Designing a minibinder against a cyanobacterial FinO-like protein

A phenylalanine sits on a strand of the fertility inhibition FinO-like protein from Cyanobacteriota, in a hydrophobic patch shared with a leucine, an isoleucine and a second phenylalanine. This patch and the neighbouring strand edge formed the target site for a 78-residue minibinder. All structures and binding outcomes here were estimated by computation, and none was measured.

The target, possibly one domain of the full protein: MQAKSEITLKFSGELPTATPAANKKVEVSLTDQNGIVFTALINAKSWRKAETNTSEFGDWAGAISGKLGQRTDNGFEVVDAGIQIFQKKAKESKPEEGTAVAEAGAAS

The starting binder: SEAARMARLKAELIRTIRELIRALKERDGKAVEALANRFNDIMRRMGGQITVKLSNLTDEQYENNIDFHEPLLKKLLQ

Backbone model:
Amino acid sequence: MQAKSEITLKFSGELPTATPAANKKVEVSLTDQNGIVFTALINAKSWRKAETNTSEFGDWAGAISGKLGQRTDNGFEVVDAGIQIFQKKAKESKPEEGTAVAEAGAAS
Amino acid sequence: SEAARMARLKAELIRTIRELIRALKERDGKAVEALANRFNDIMRRMGGQITVKLSNLTDEQYENNIDFHEPLLKKLLQ
């Protein structure tokens, strides 16, 4: 198998801070509970999809995943990073939300 | 109490990170993978944000992970 040095950083409530960067990317910074700042370059398209998902999902959680990179002044770079937003489940999935989406997207 | 539970988990995390740093320095890949799994279990139980997957590491990845875990250990010991 390929070498794997992955780190996953969870967050909720609000999206991390993002600023425009070169090559159709955004630079995203996330500070963990220990004060370590993780910085990552995320494809701008993926970032916009994450923004859309947080608007469309009610209760959500997110994660940034990638390879642990070099040390920076206040933390670490996360290389080859991606972002994923998923709907948070507090009491089983809400069939009503799924039903509403299915109704809007398909008549069945 | 919650404070006592968190203190016990923190102590367990500190021990796990010490063992992980040693395994990384020794390039003991099986130990590193197992200790990363233990690290993740403790982080989940503490409600922590960070999880890792460490297998078949390159030399550079071993060094980056040592550079990550050593300062984390020092911070936890404060």
């Amino acid at each position: 198998m390929q070498a794997k040095s992955e780190i996953t950083l969870k967050f909720s409530g609000e999206l991390p801070t993002a600023t425009p960067a070169a090559n159709k990317k955004v630079e995203v910074s996330l500070t963990d509970q220990n004060g370590i700042v993780f910085t990552a370059l995320i494809n701008a398209k993926s970032w916009r999809k994450a923004e859309t998902n947080t608007s469309e999902f009610g209760d959500w959680a997110g994660a940034i995943s990638g390879k642990l990179g070099q040390r920076t002044d206040n933390g670490f770079e996360v290389v080859d990073a991606g972002i994923q937003i998923f709907q948070k489940k507090a009491k089983e999935s809400k069939p009503e939300e799924g039903t509403a989406v299915a109704e809007a997207g398909a008549a069945s | 109490s919650e404070a006592a539970r968190m203190a016990r988990l923190k102590a367990e995390l500190i021990r796990t990170i010490r063992e992980l740093i040693r395994a990384l320095k020794e390039r003991d890949g099986k130990a590193v993978e197992a200790l990363a799994n233990r690290f993740n279990d403790i982080m989940r139980r503490m409600g922590g944000q960070i999880t890792v997957k460490l297998s078949n590491l390159t030399d550079e990845q071993y060094e980056n992970n040592i550079d990550f875990h050593e300062p984390l250990l020092k911070k936890l010991l404060q």

Binder residues Q49 to S55 ran alongside the target's first strand, making backbone hydrogen bonds to target K4, E6, T8 and K10. From the binder's third helix, F68 reached into the patch of target I7, F38, L68 and F76. Each candidate was made by mutating the parent, meaning the best binder so far.

The first candidate combined L57->E, T58->A and N64->L. Loop residue L57 had rested on target S5, T58 had no steady contact, and N64 in the third helix grazed target L68, G69 and F76. Computed binding fell sharply. No reliable pose emerged, so the loss could not be traced to any contact.

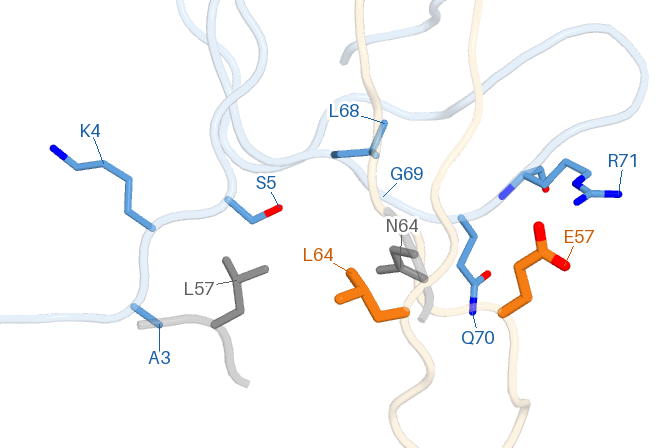
N64->L and L57->E overlaid on the parent's pose near target S5, L68 and G69, with old side chains gray, new ones orange and target residues blue. Dashes in these pictures mark polar contacts in a single prediction; a bond that most other predictions lack is treated as absent in the text.

Next came Q49->Y and V52->Y. Q49, in the loop before the binder's strand, had hydrogen-bonded to the backbone of target K10 and Q33 and leaned on D32, while V52 touched target I7. This candidate was predicted to bind far worse and could not be placed confidently. The larger rings may have crowded the strand pairing.

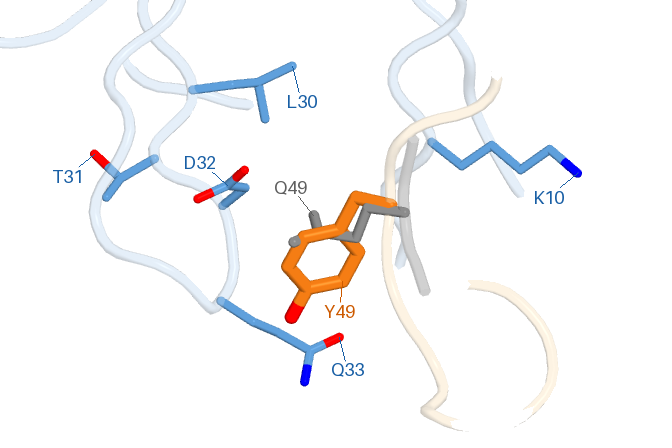
Q49->Y beside target K10, D32 and Q33.

T51->S, N56->V and L72->K changed the strand, the following loop and the third helix. T51 had paired its backbone with target T8, N56 brushed the target's N-terminus, and L72 skimmed target N34 and I36. The predicted effect was strongly negative, with no dependable pose. Serine favors strands less than threonine, which may have contributed.

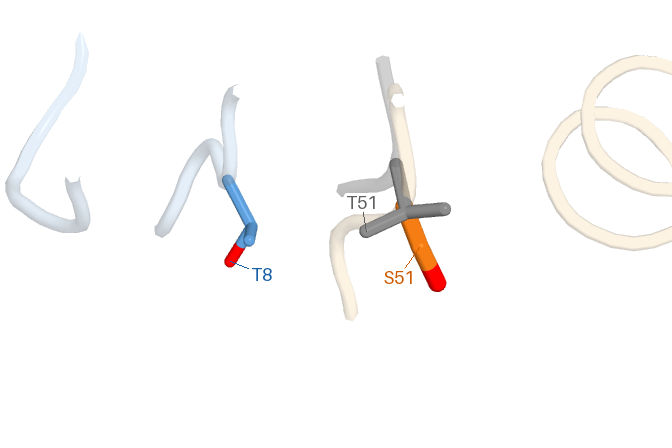
T51->S overlaid on the parent's pose opposite target T8.

Another candidate carried Q49->M, L54->F and D67->H. Q49 had bonded to target K10 and Q33, strand residue L54 lay on target S5, and helix residue D67 met target R71 and F76. By the model, it was much less likely to bind. Its placement was uncertain, though methionine cannot reproduce glutamine's side-chain hydrogen bonds.

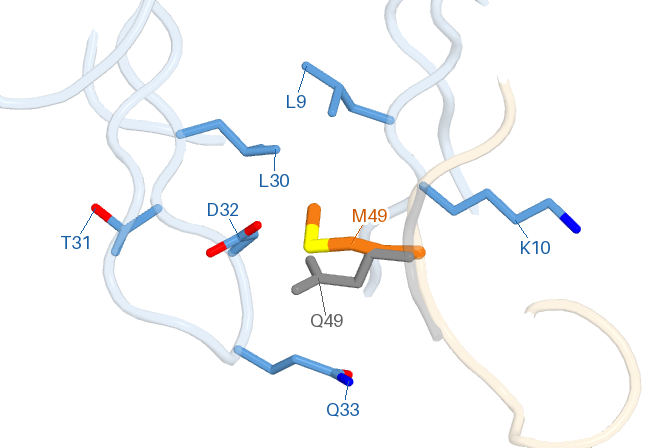
Q49->M near target K10, D32 and Q33.

S55->K, N64->I and L77->K followed. S55 had paired with the backbone of target K4, N64 lay at the patch's rim, and L77 had no lasting contact. Computed binding dropped steeply, leaving no trustworthy contacts to explain why.

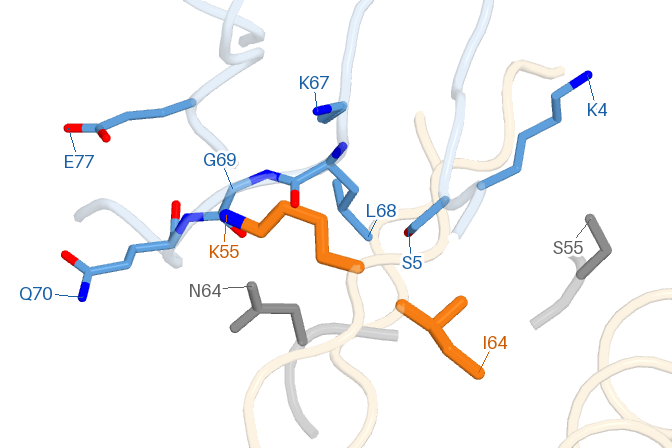
S55->K and N64->I overlaid on the parent's pose near target K4, L68 and G69.

L54->K and L57->I altered the leucines against target S5, while F68->L replaced the ring lodged among target I7, F38, L68 and F76. The result was predicted to bind much worse and had no settled pose. Disturbing both hydrophobic regions at once may have been too costly.

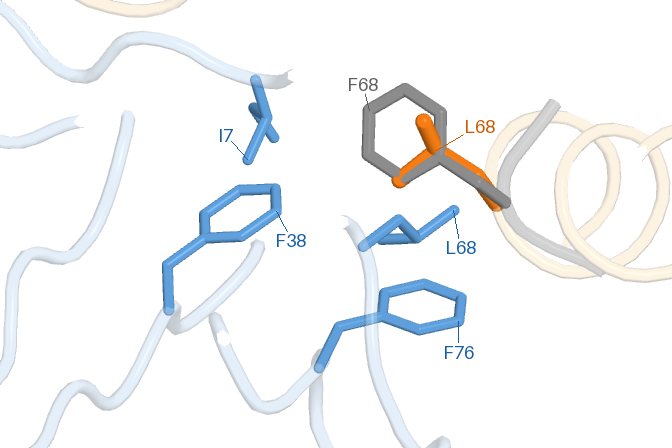
F68->L among target I7, F38, L68 and F76.

T51->E and L72->E put acids where the parent had paired with target T8 and lightly touched target N34 and I36. Binding became far less likely, by the model, and no convincing complex formed. A charge beside the hydrophobic target I36 was one possible cause.

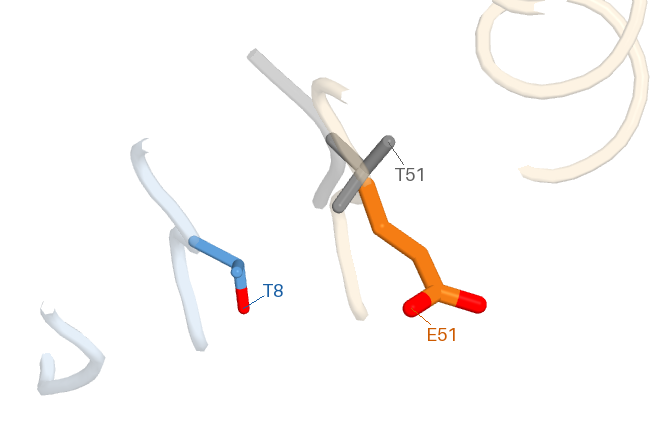
T51->E overlaid on the parent's pose next to target T8.

Q49->F and N64->R replaced the glutamine bonded to target K10 and Q33 and the asparagine grazing target L68, G69 and F76. The predicted effect was negative. The pose was again unreliable, so the loss of Q49's amide was only a plausible explanation.

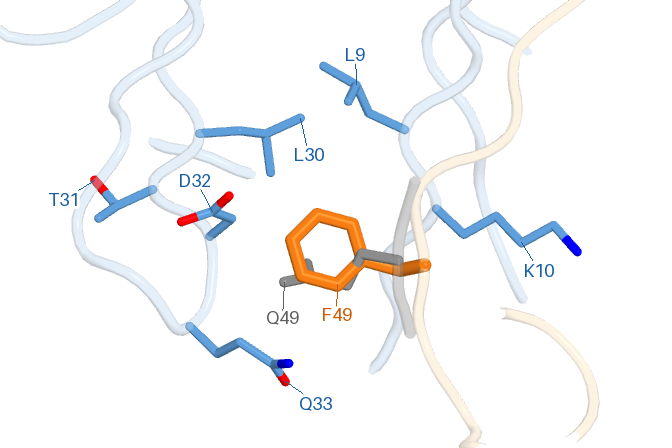
Q49->F alongside target K10, D32 and Q33.

D59->P and P71->F both fell in the third helix, where D59 had no regular partner and P71 only brushed target R71. Computed binding rose sharply, and this candidate became the parent. F71 nestled against target I36, R71, N74 and F76. Binder N65 also reached target L68 and binder L72 met target I36, although K75 let go of target N34. The new ring probably helped by covering more of the patch, and removing a mid-helix proline may have steadied the helix. P59 made no steady contact, but its share could not be separated.

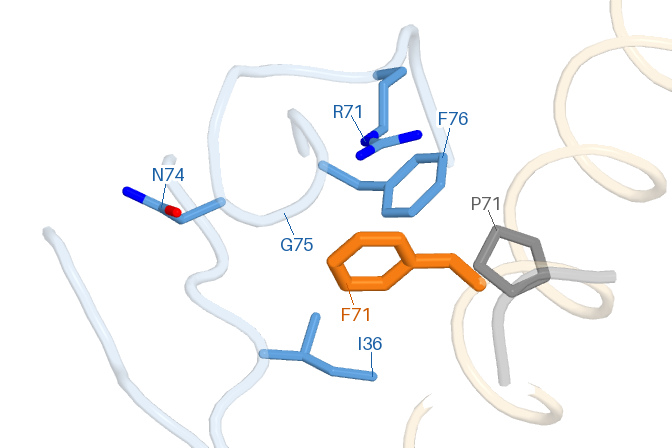
P71->F amid target I36, R71, N74 and F76.

On that parent came I50->L, V52->H and L72->F. Both strand residues had touched target I7, and L72 lay against target N34 and I36. The candidate was predicted to bind worse. Yet L50 reached target I7, L9 and F38, H52 hydrogen-bonded to target S5, and F72 kept target I36. Binder N64 and N65 lost their packing against target G69 and L68, so the strand's gains may have come at the helix's expense.

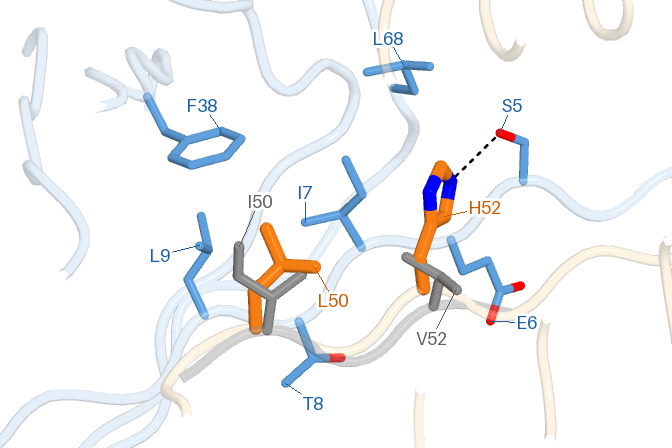
I50->L and V52->H facing target S5, I7, L9 and F38.

Q61->E, D67->T and F68->L changed helix residues that had touched target S5, target F76 and the whole patch, respectively. Computed binding was essentially unchanged, and the parent was kept. E61 hydrogen-bonded to target S5, T67 touched target R71 and F76, and the new leucine held the patch except for I7. Binder N64 also gained a bond to the backbone of target L68. Leucine thus seemed tolerable here, perhaps with compensation from these other contacts.

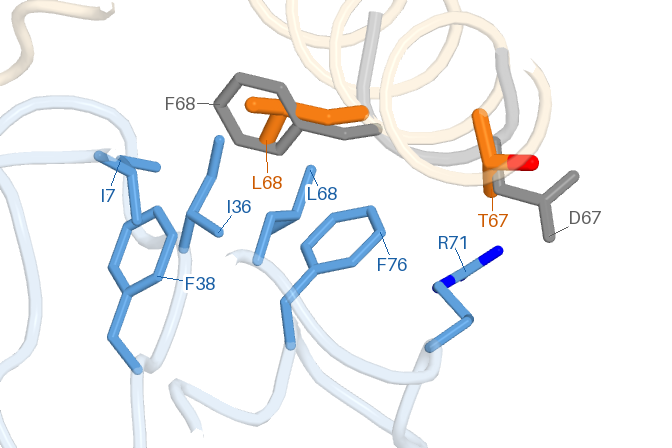
F68->L and D67->T by target F38, L68, R71 and F76.

Q49->W, T51->N and N56->W spanned the paired strands, replacing residues bonded to target K10 and Q33, to T8, and to Q2. The model made this candidate far less likely to bind. Backbone pairing with target K10 and T8 survived, W49 spread over target L9, L30, T31 and D32, and W56 touched target M1. The hydrogen bonds to target Q33 and Q2 vanished, however, and extra bulk apparently did not make up for them.

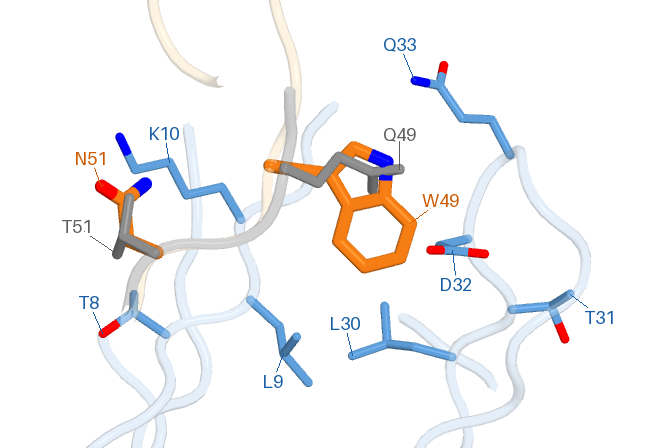
Q49->W and T51->N near target T8, K10, D32 and Q33.

A3->E, N64->I and H69->W were tried together. Only N64 had steadily touched the target, at G69, whose backbone it hydrogen-bonded. The predicted effect was positive, and all three mutations passed into the parent. I64 settled against target L68, binder D67 formed a salt bridge with target R71, and F71 reached target G75. Isoleucine plausibly suited the patch's rim, though it was never tested alone and had earlier accompanied a steep predicted loss, with different companions on a different parent.

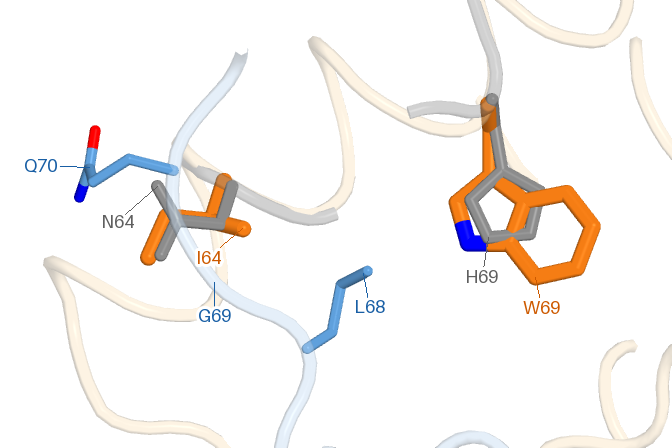
N64->I and H69->W with target L68, G69 and Q70.

D67->M, F68->W and L72->M then replaced the partner of target R71, the ring in the patch and the leucine on target N34 and I36. Computed binding went down. W68 touched the same residues as before, but the salt bridge disappeared and M72 kept only target I36. The missing charge pair was a likely contributor.

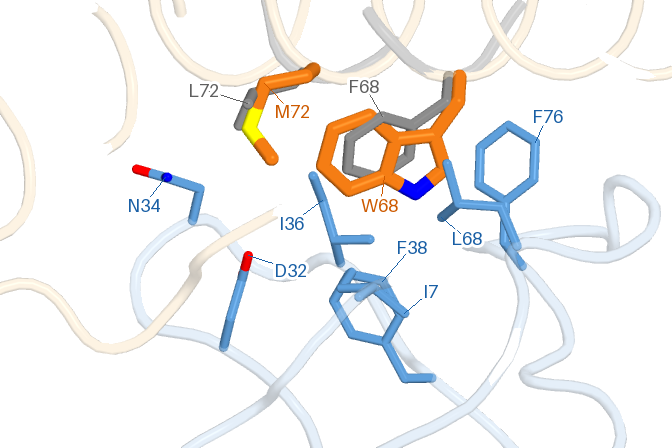
F68->W and L72->M against target I7, I36, F38 and F76.

L54->V and L57->E revisited the leucines covering target S5. This pair was predicted to bind far worse. V54 scarcely reached S5, E57 only grazed target A3, and binder K53 came away from target K4. A shorter side chain and a charged one probably loosened this end of the pairing.

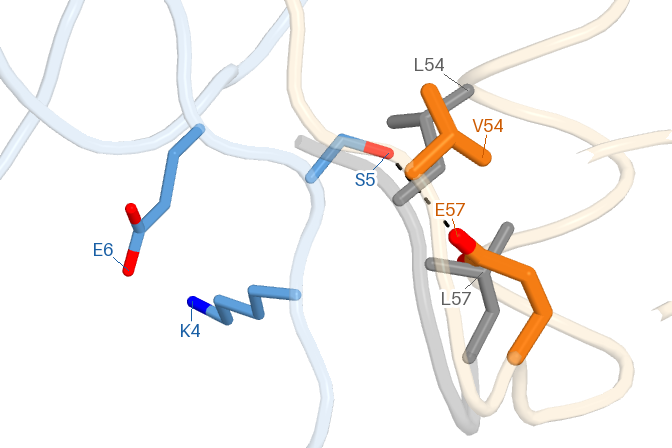
L57->E and L54->V near target K4, S5 and E6.

With D67->L, F68->I and L76->A, the mutations affected the salt bridge to target R71, the ring in the patch and a faint contact with target N34. The predicted effect was heavily negative. The bridge was gone, I68 missed target I7 and F38, and I64 slipped off target L68. The helix probably fitted the patch less fully.

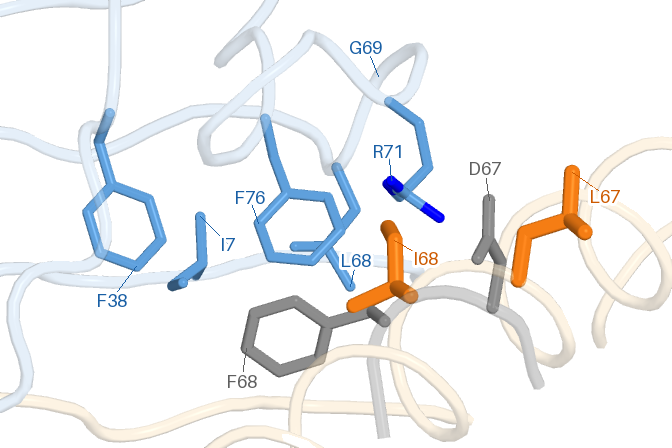
F68->I and D67->L among target I7, F38, R71 and F76.

G48->L and L57->Y lay in the loops flanking the binder's strand. G48 had skimmed target K10 and Q33, and L57 rested on target S5. Computed binding fell a long way. L48 touched target Q33, but Q49 lost its hydrogen bonds to that residue, and Y57 found no steady partner. Replacing the flexible glycine may have displaced Q49.

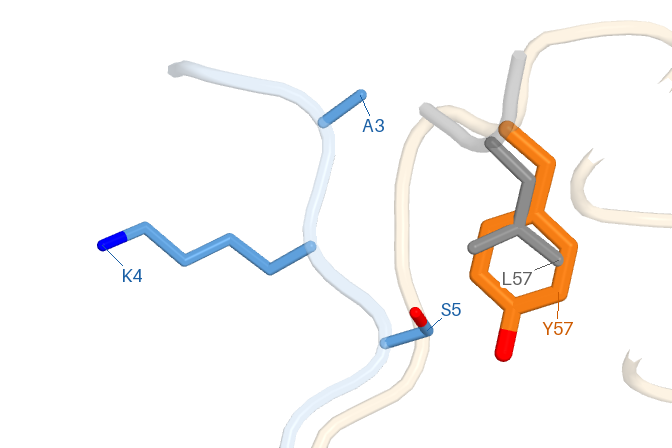
L57->Y beside target A3, K4 and S5.

Q49->Y, Q61->G and K75->L replaced residues touching target K10, D32 and Q33, target S5, and target I36, respectively. By the model, binding was much less likely. Y49 retained only target K10, G61 lost target S5, and L75 stayed on target I36. Lost hydrogen bonds and a helix weakened by glycine could both have contributed.

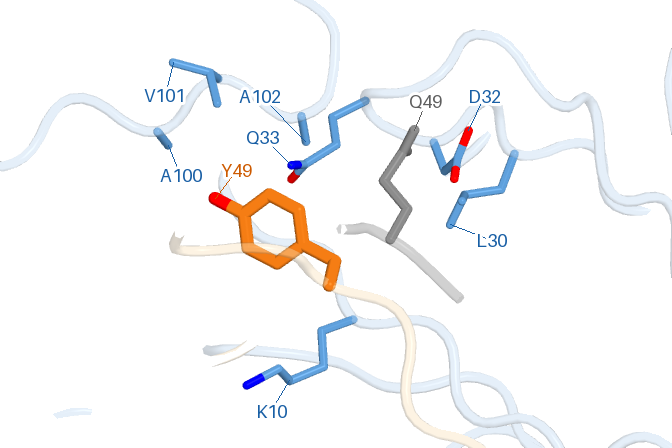
Q49->Y near target K10, L30, D32 and Q33.

The best design overall carried D59->P, P71->F, A3->E, N64->I and H69->W. It had a confidently modelled interface and was predicted to bind far better than the start.

Its sequence: SEEARMARLKAELIRTIRELIRALKERDGKAVEALANRFNDIMRRMGGQITVKLSNLTPEQYEINIDFWEFLLKKLLQ

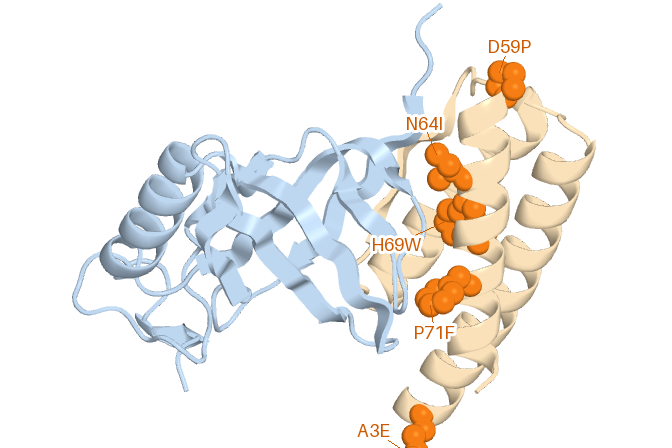
The final complex, with the target pale blue, the binder pale orange and side chains that differ from the start as orange spheres.

For this target, the predictions favored a binder strand paired with target K4 to K10, next to a helix covering the hydrophobic patch. Along and around the binder's strand, they favored glutamine at 49 for hydrogen bonds to target K10 and Q33, the beta-branched I50, T51 and V52, and leucines at 54 and 57 over target S5. On the helix, they favored phenylalanine at 71 against target I36 and F76, phenylalanine at 68 (with leucine tolerated in one setting), aliphatic residues at 64 and 72, and aspartate at 67 facing target R71, though threonine there was tolerated before the salt bridge formed.

The predictions went against hydrophobic replacements for binder Q49, changes to the leucines over target S5, charges at binder position 72, and trading D67 for a greasy side chain. Because mutations always came in groups, each preference remained an inference from combinations.